# Recognizing a Mixed Surface: A Nanobody Against a Helix-Turn-Helix Protein

The target is a helix-turn-helix domain-containing protein from *Lactobacillus*, a member of a family best known for binding DNA. The site considered here poses a mixed chemical problem. Greasy side chains lie next to a lysine and to polar residues, and several backbone groups are open to hydrogen bonding. A binder must cover the first without neglecting the rest.

The target sequence: MIYGDINYLFLDHMYKHFILPLIMYDKKHNSHLVQTLSMFFSNNFSYTQTSKLLFIHINTLRARLKKIEELINVDFKNTDSLMNLYIAMRAFQSEKLINKN

The binder is a nanobody, which meets its target mainly through three loops, CDR1 to CDR3. The starting sequence: QVQLQESGGGLVQAGGSLRLSCAASGSTSGLVSMGWYRQAPGKEREQVAGITSGDSPSYADSVKGRFTISRDNDTVYLQMNSLKPEDTAVYYCAAGIRDSRNPNIVNEYWGQGTQVTVSS

The two are predicted to dock like this:
Amino acid sequence: MIYGDINYLFLDHMYKHFILPLIMYDKKHNSHLVQTLSMFFSNNFSYTQTSKLLFIHINTLRARLKKIEELINVDFKNTDSLMNLYIAMRAFQSEKLINKN
Amino acid sequence: QVQLQESGGGLVQAGGSLRLSCAASGSTSGLVSMGWYRQAPGKEREQVAGITSGDSPSYADSVKGRFTISRDNDTVYLQMNSLKPEDTAVYYCAAGIRDSRNPNIVNEYWGQGTQVTVSS
């Protein structure tokens, strides 16, 4: 179906634009930006709850989230940017579960 | 219906050691993080140590080199060495567990706390 193909291409673009740069950074620097972003979305964009459940200081969380904004050129205060990034993360997590070896 | 059961608290002299444990039971298949917070009287609750699903430990600066966190399945341990009077607090186990109905949500769970008292 044409609409199904459009949705796949859109999600693949969102993955390559938003998620893949974070994965590559995490591999290169042995960091946890993808996990941090996933937890942030899973806790309703709450800085306090996310730092609590990651067991890190809130200033560490703020620094990680700022690095994410810089790496993928987003602003977490912009609702459209945040929504697009959330959709990209959901697509990534769904594909990871389906394609698990 | 997740329960966190802490044990291992008590009274110890400065320079001594204690080992805390926390076992998670119930619907724990979505467990993504476990660790410890502490609260001294009149102070805010503060992070002590935690471990995520990648088994990557984190520590508060005040306990680095003295405390070691480890995990075995749904049980987390905190080995506390070289204890100081300022380590006196109620230690709370905490866990992040993915909701069974909506796995994009992570819920927090807390234990009842265990007292650690370090005398001089």
């Amino acid at each position: 179906m044409i609409y199904g193909d459009i949705n796949y291409l859109f999600l693949d673009h969102m993955y390559k634009h938003f998620i893949l740069p974070l994965i590559m950074y995490d591999k290169k620097h042995n960091s946890h930006l993808v996990q941090t972003l996933s937890m942030f979305f899973s806790n309703n964009f709450s800085y306090t709850q996310t730092s609590k459940l990651l067991f890190i200081h809130i200033n560490t969380l703020r620094a990680r989230l700022k690095k994410i904004e810089e790496l993928i050129n987003v602003d977490f205060k912009n609702t459209d940017s945040l929504m697009n990034l959330y959709i990209a993360m959901r697509a990534f997590q769904s594909e990871k579960l389906i394609n698990k070896n | 219906q997740v329960q966190l059961q802490e044990s291992g608290g008590g009274l110890v002299q400065a320079g001594g050691s204690l080992r805390l444990s926390c076992a998670a039971s119930g619907s724990t298949s979505g467990l993504v993080s476990m660790g410890w917070y502490r609260q001294a009287p009149g102070k805010e609750r503060e992070q002590v140590a935690g471990i995520t699903s990648g088994d990557s430990p984190s520590y508060a600066d005040s306990v680095k080199g003295r405390f070691t966190i480890s995990r075995d399945n749904d049980t987390v341990y905190l080995q506390m060495n070289s204890l100081k009077p300022e380590d006196t607090a109620v230690y709370y186990c905490a866990a992040g567990i993915r909701d069974s109905r909506n796995p994009n949500i992570v819920n927090e769970y807390w234990g009842q706390g265990t007292q650690v008292t370090v005398s001089s």

Residues are numbered sequentially along each chain, not by an antibody scheme. Nobody measured binding here: the structures and the outcomes alike were computed by a structure prediction model.

In the starting model, the binder's Ser33, Tyr37 and Gln47 gathered around the target's Phe55, and its Thr52 and Ser56 reached the target's Gln35 and His32. From CDR3, Val106 lay against the target's Met39 and Ser42, while Glu108 formed a salt bridge with Lys52. Each step below was compared with the reference, the best design up to that point.

## 1. Ser56 to Phe

This replacement in CDR2 ranked better than the starting design and became the reference. Ser56 had touched and hydrogen-bonded to the target's His32. Phe56 gave up that bond but covered both His32 and Gln35, probably because its larger aromatic ring offered more surface. The pose also shifted, and the binder's Val32 now met the target's Leu53, so the gain may not belong to the ring alone.

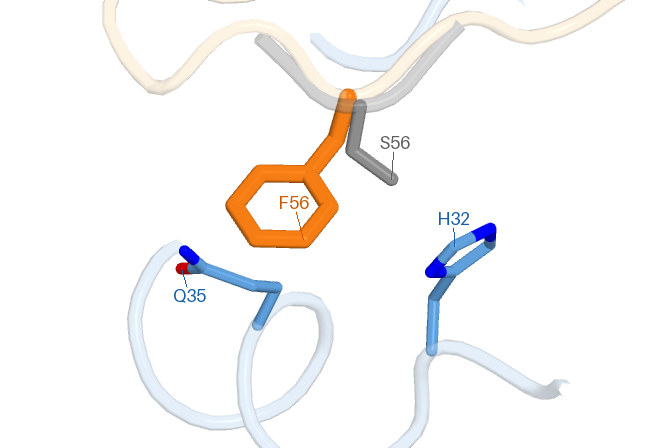
The binder's Ser56 to Phe replacement, old side chain gray and new one orange, near the target's His32 and Gln35 in blue. The close-ups each come from a single predicted structure, whose polar contacts are dashed; a bond that most other predictions lack is treated as absent in the text.

## 2. Ser33 to Lys with Met34 to Ala

Together, these CDR1 replacements were predicted to be severely harmful, and the reference stayed as it was. Ser33 had hydrogen-bonded to the backbone of the target's Leu53 and lain against Leu53 and Phe55; Met34 had made only slight contact with Phe55. The model gave no trustworthy placement for the double variant. A long, charged lysine probably suited this greasy neighborhood poorly, though the pair was never separated.

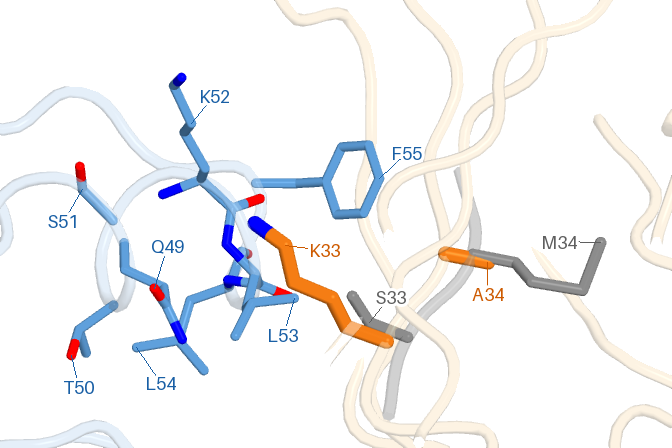
The binder's Ser33 to Lys and Met34 to Ala replacements, laid onto the earlier design's pose near the target's Leu53 and Phe55.

## 3. Phe56 to Val with Gly96 to Phe

With these replacements in CDR2 and CDR3, predicted affinity increased, and the pair was carried forward. Val56 still covered the target's His32 and Gln35, despite being smaller than Phe56. Gly96 had only grazed Leu53, whereas Phe96 spread over Lys52, Leu53 and Phe55. That added hydrophobic contact may account for the improvement, but the two changes were not tested apart.

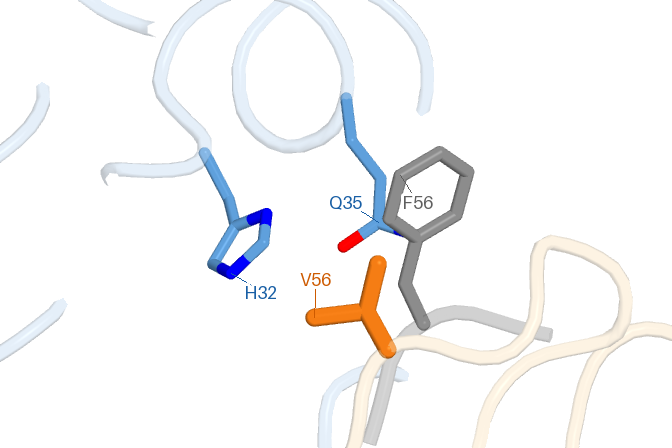
The binder's Phe56 to Val replacement beside the target's His32 and Gln35.

## 4. Gly35 to Asn with Thr52 to Asp

This pair, in CDR1 and CDR2, ranked far worse, and neither replacement was kept. Gly35 had made marginal contact with the target's Phe55, while Thr52 had hydrogen-bonded to Gln35. No reliable pose emerged for the variant, so its contacts could not be read. Extra bulk at 35 and a negative charge at 52 are both plausible causes.

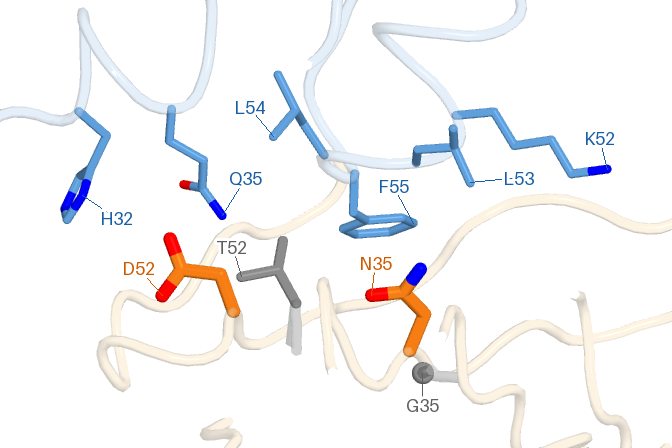
The binder's Gly35 to Asn and Thr52 to Asp replacements, with the target's Gln35 and Phe55 among the residues drawn.

## 5. Arg98 to Asp

This single CDR3 replacement was expected to reduce affinity, and the reference was retained. Arg98 had hydrogen-bonded to the backbone of the target's Ser42 and to Asn43. Asp98 held no lasting contact with the target. The shorter, oppositely charged side chain evidently did not replace those bonds in the model, and their loss is the likeliest reason for the decline.

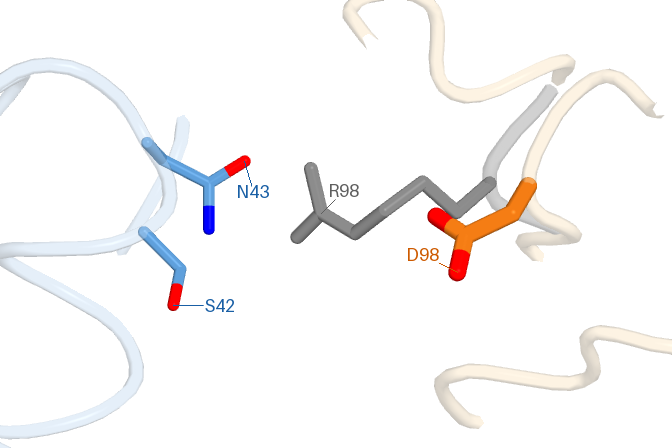
The binder's Arg98 to Asp replacement near the target's Ser42 and Asn43.

## 6. Val32 to Phe with Gly35 to Met

Predicted affinity decreased sharply with these two CDR1 replacements, which were set aside. Val32 had fitted against the target's Met39 and Leu53, and Gly35 had sat at the edge of Phe55. The model could not place the variant with confidence. Both new side chains were larger, so crowding is a reasonable inference, but the blame cannot be divided between them.

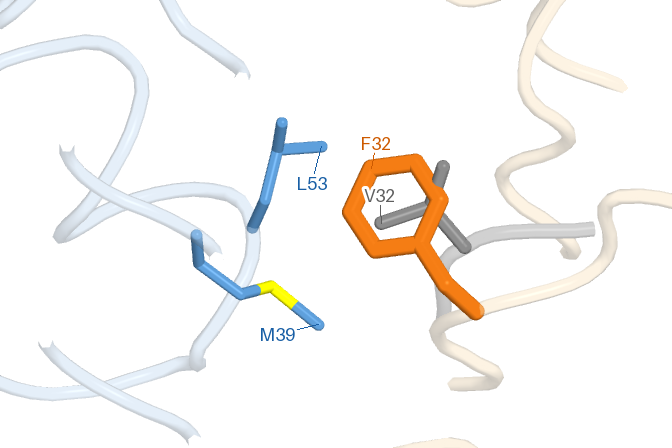
The binder's Val32 to Phe replacement near the target's Met39 and Leu53.

## 7. Arg98 to Trp

At the same CDR3 position as step 5, tryptophan also ranked worse, leaving the reference unchanged. Trp98 did touch the target's Ser42, but both hydrogen bonds made by Arg98, to the Ser42 backbone and to Asn43, were gone. Aromatic surface seems to have been a poor substitute for hydrogen bonding beside these polar residues.

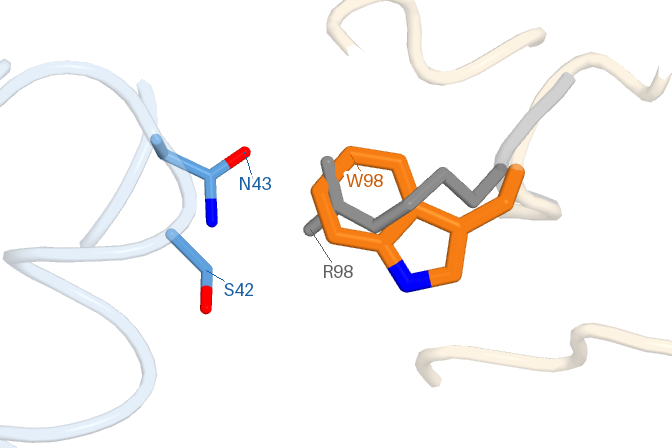
The binder's Arg98 to Trp replacement near the target's Ser42 and Asn43.

## 8. Met34 to Arg with Ser58 to Gly

These replacements in CDR1 and CDR2 were predicted to be helpful as a pair, and both entered the reference. Arg34, like Met34, only skimmed the target's Phe55. Ser58 had touched Phe55 and hydrogen-bonded to the backbone of Leu54; Gly58 lost that bond and kept only light contacts. Elsewhere, the binder's Tyr59 gained a backbone-to-backbone hydrogen bond with Phe55, and Gln47 gained one to the backbone of Lys52. These new bonds may have outweighed the lost one, but which replacement mattered remains unknown.

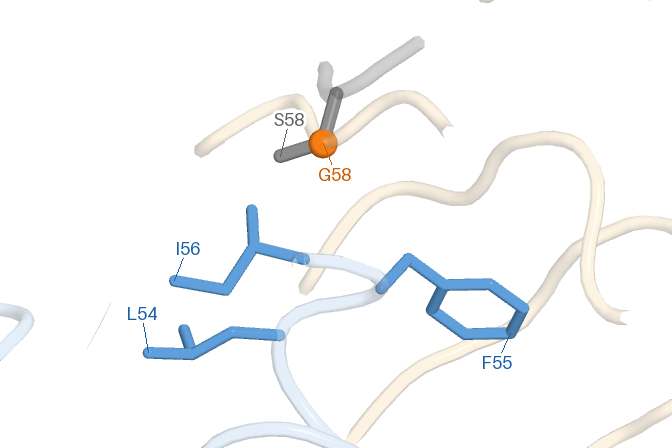
The binder's Ser58 to Gly replacement near the target's Leu54, Phe55 and Ile56.

## 9. Gly50 to Ala

Adding a single methyl group in CDR2 was predicted to be strongly harmful, and glycine was kept. Gly50 had come only marginally close to the target's Phe55, and the variant yielded no dependable pose. So large a drop from so small a change suggests that there was little room for any side chain here.

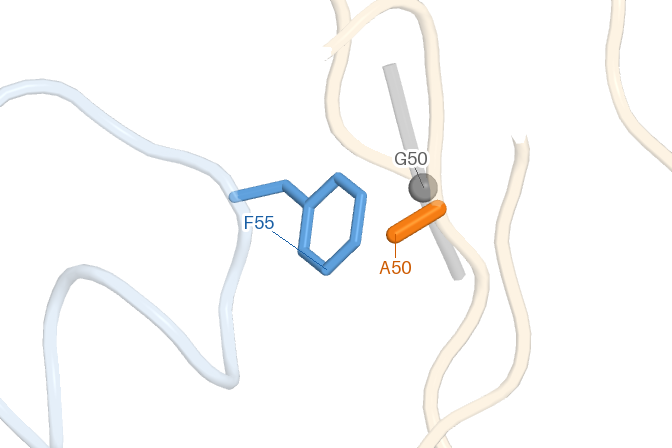
The binder's Gly50 to Ala replacement near the target's Phe55.

## 10. Ile51 to Phe

Next door in CDR2, this replacement ranked worse and was not adopted. Both Ile51 and Phe51 made only faint contact with the target's Phe55. Around them, the binder's Gln47 exchanged its hydrogen bond to the Lys52 backbone for one to the Ile56 backbone, and Thr52 gained a bond to Gln35. These contacts do not explain the decline.

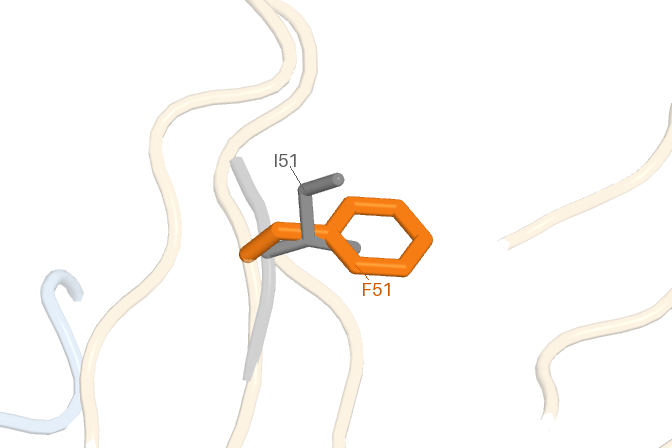
The binder's Ile51 to Phe replacement, with no target residue close enough to be drawn.

## 11. Gly50 to His with Gly54 to Asn

This CDR2 pair was expected to reduce affinity greatly, so the reference stood. The two glycines had made only passing contact with the target, Gly50 with Phe55 and Gly54 with Gln35. Again the model reached no credible pose. Histidine is far larger than the alanine of step 9, so its bulk is a likely contributor; the effect of Asn54 cannot be isolated.

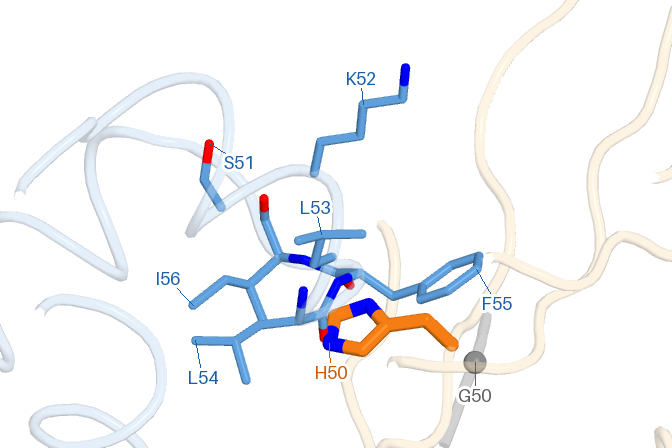
The binder's Gly50 to His replacement, laid onto the earlier design's pose, with the target's Phe55 among the residues drawn.

## 12. Tyr59 to Asn with Arg98 to Phe

The combination, in CDR2 and CDR3, ranked worse and was dropped. Asn59 preserved the backbone-to-backbone hydrogen bond with the target's Phe55. Phe98, however, lost the hydrogen bonds of Arg98 and merely brushed Ser42 and Asn43. That loss fits the results of steps 5 and 7, although a contribution from Asn59 cannot be excluded.

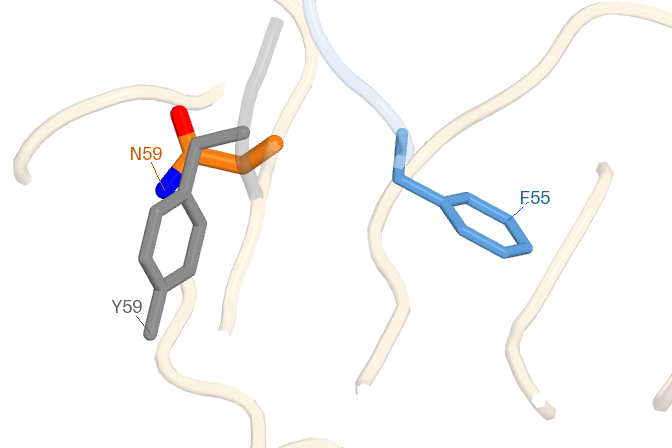
The binder's Tyr59 to Asn replacement near the target's Phe55.

## 13. Ser33 to Leu

Made alone in CDR1, this replacement sharply lowered predicted affinity, and serine remained. Leu33 covered the target's Leu53 and Phe55, yet could not supply the side-chain hydrogen bond that Ser33 had made to the Leu53 backbone. The binder's Gln47 and Tyr59 also lost their backbone-directed bonds to Lys52 and Phe55. Greasy contact apparently did not compensate for the lost polar ones.

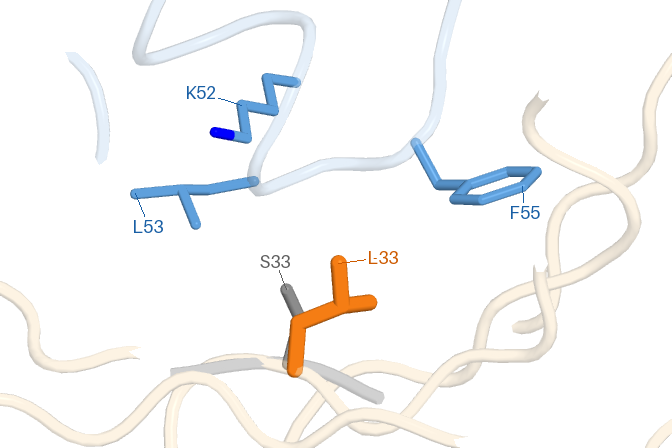
The binder's Ser33 to Leu replacement near the target's Lys52, Leu53 and Phe55.

## 14. Val56 to Thr with Arg98 to Gln

This pair, in CDR2 and CDR3, was predicted to be harmful, and the reference did not change. Thr56 still met the target's His32 but no longer covered Gln35. Gln98, though polar, kept no stable contact where Arg98 had hydrogen-bonded to Ser42 and Asn43. Either loss could have contributed.

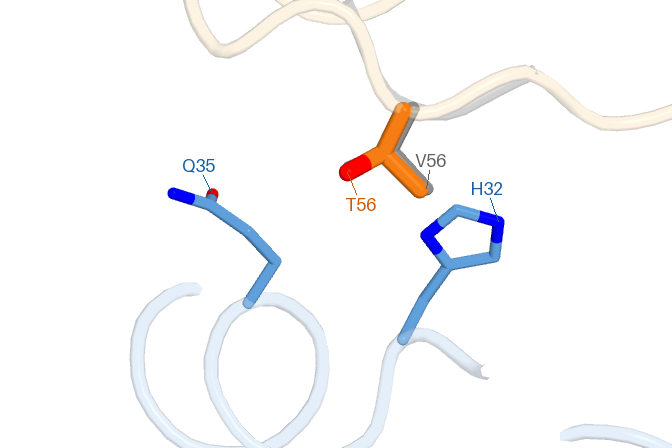
The binder's Val56 to Thr replacement near the target's His32 and Gln35.

## 15. Ile51 to Asp

Aspartate at this CDR2 position ranked far worse, and isoleucine stayed. The slight contact between Ile51 and the target's Phe55 disappeared. Val56 came away from Gln35, and Tyr59 lost its backbone bond to Phe55, even as Thr52 gained contacts with Gln35 and Leu54. Exchanging a greasy side chain for a charged one may have disturbed the loop itself, since Ile51 had done little at the interface.

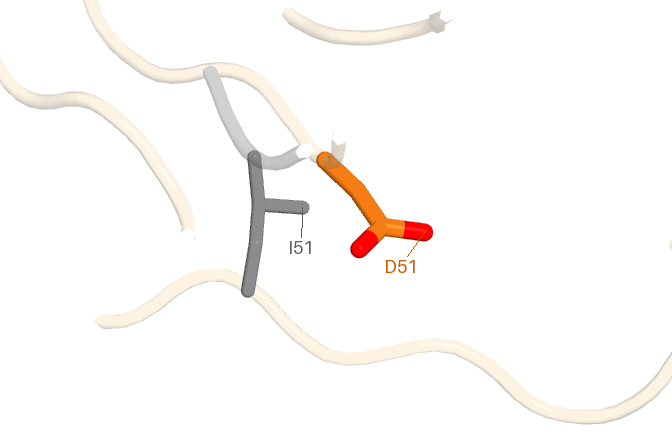
The binder's Ile51 to Asp replacement, with no target residue close enough to be drawn.

## 16. Ser33 to Gly with Glu108 to Pro

Removing two polar side chains, one in CDR1 and one in CDR3, was expected to reduce affinity, and neither change was kept. Gly33 lacked the side chain that had bonded to the Leu53 backbone and touched Phe55. Pro108 could not form the salt bridge that Glu108 had made with the target's Lys52. Both losses plausibly counted, in unknown proportion.

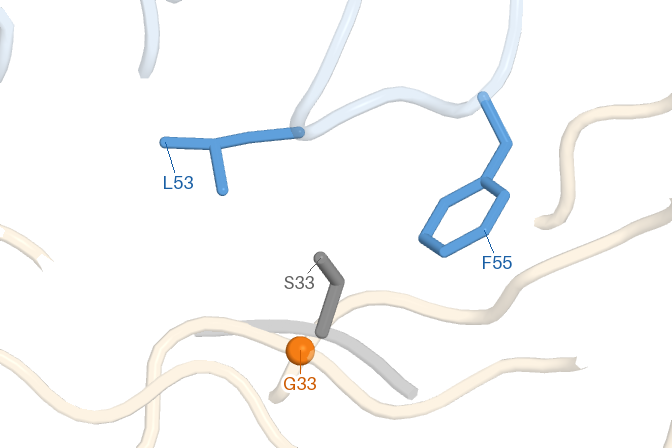
The binder's Ser33 to Gly replacement near the target's Leu53 and Phe55.

## 17. Gly50 to Pro

Proline in place of this CDR2 glycine brought a large fall in predicted affinity, and the replacement was rejected. No pose could be trusted, as with alanine and histidine. Once more, the likeliest reading is that position 50 had no space for a side chain, given how little Gly50 itself touched Phe55.

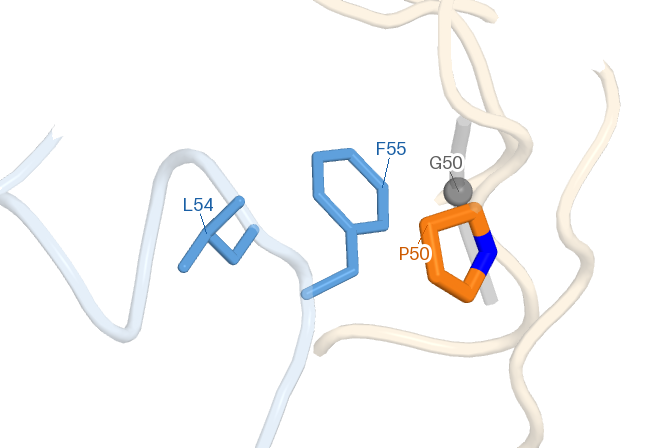
The binder's Gly50 to Pro replacement near the target's Leu54 and Phe55.

## What this target wants from a binder

The best design overall was the one reached in step 8, and it ranked far better than the starting design. It carried Arg34, Val56, Gly58 and Phe96. Its sequence: QVQLQESGGGLVQAGGSLRLSCAASGSTSGLVSRGWYRQAPGKEREQVAGITSGDVPGYADSVKGRFTISRDNDTVYLQMNSLKPEDTAVYYCAAFIRDSRNPNIVNEYWGQGTQVTVSS

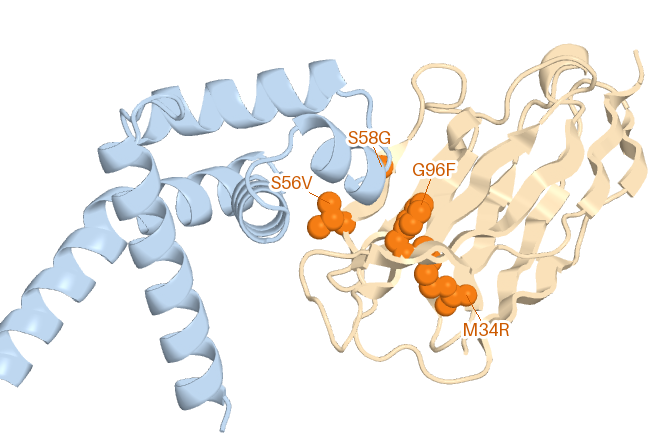
The whole final complex, target pale blue and binder pale orange, with the side chains that differ from the start shown as orange spheres.

The predictions favor a binder that covers the target's greasy surface while still satisfying its polar groups. Around Leu53 and Phe55, a large aromatic at 96 looks useful, though it was tested only alongside Val56. Position 33 seems to need a small side chain that can hydrogen-bond: leucine alone fared far worse, and lysine and glycine also failed, each with a partner.

Near His32 and Gln35, position 56 favors a side chain with hydrophobic surface. Phenylalanine improved on serine, and valine kept the same contacts. Threonine did not help, but it arrived with a change at 98.

Beside Ser42 and Asn43, arginine at 98 is the clearest polar requirement. Aspartate and tryptophan each ranked worse alone, and phenylalanine and glutamine did so in pairs. Glu108 is well matched to Lys52 by charge, although its removal was never tested alone.

Some positions matter without touching the target much. Position 50 should remain glycine, and 51 should remain isoleucine, since neither a larger aromatic nor a charge was tolerated there. Bulk at 35 and a negative charge at 52 are best avoided, with less certainty, because those changes were only tried in combination.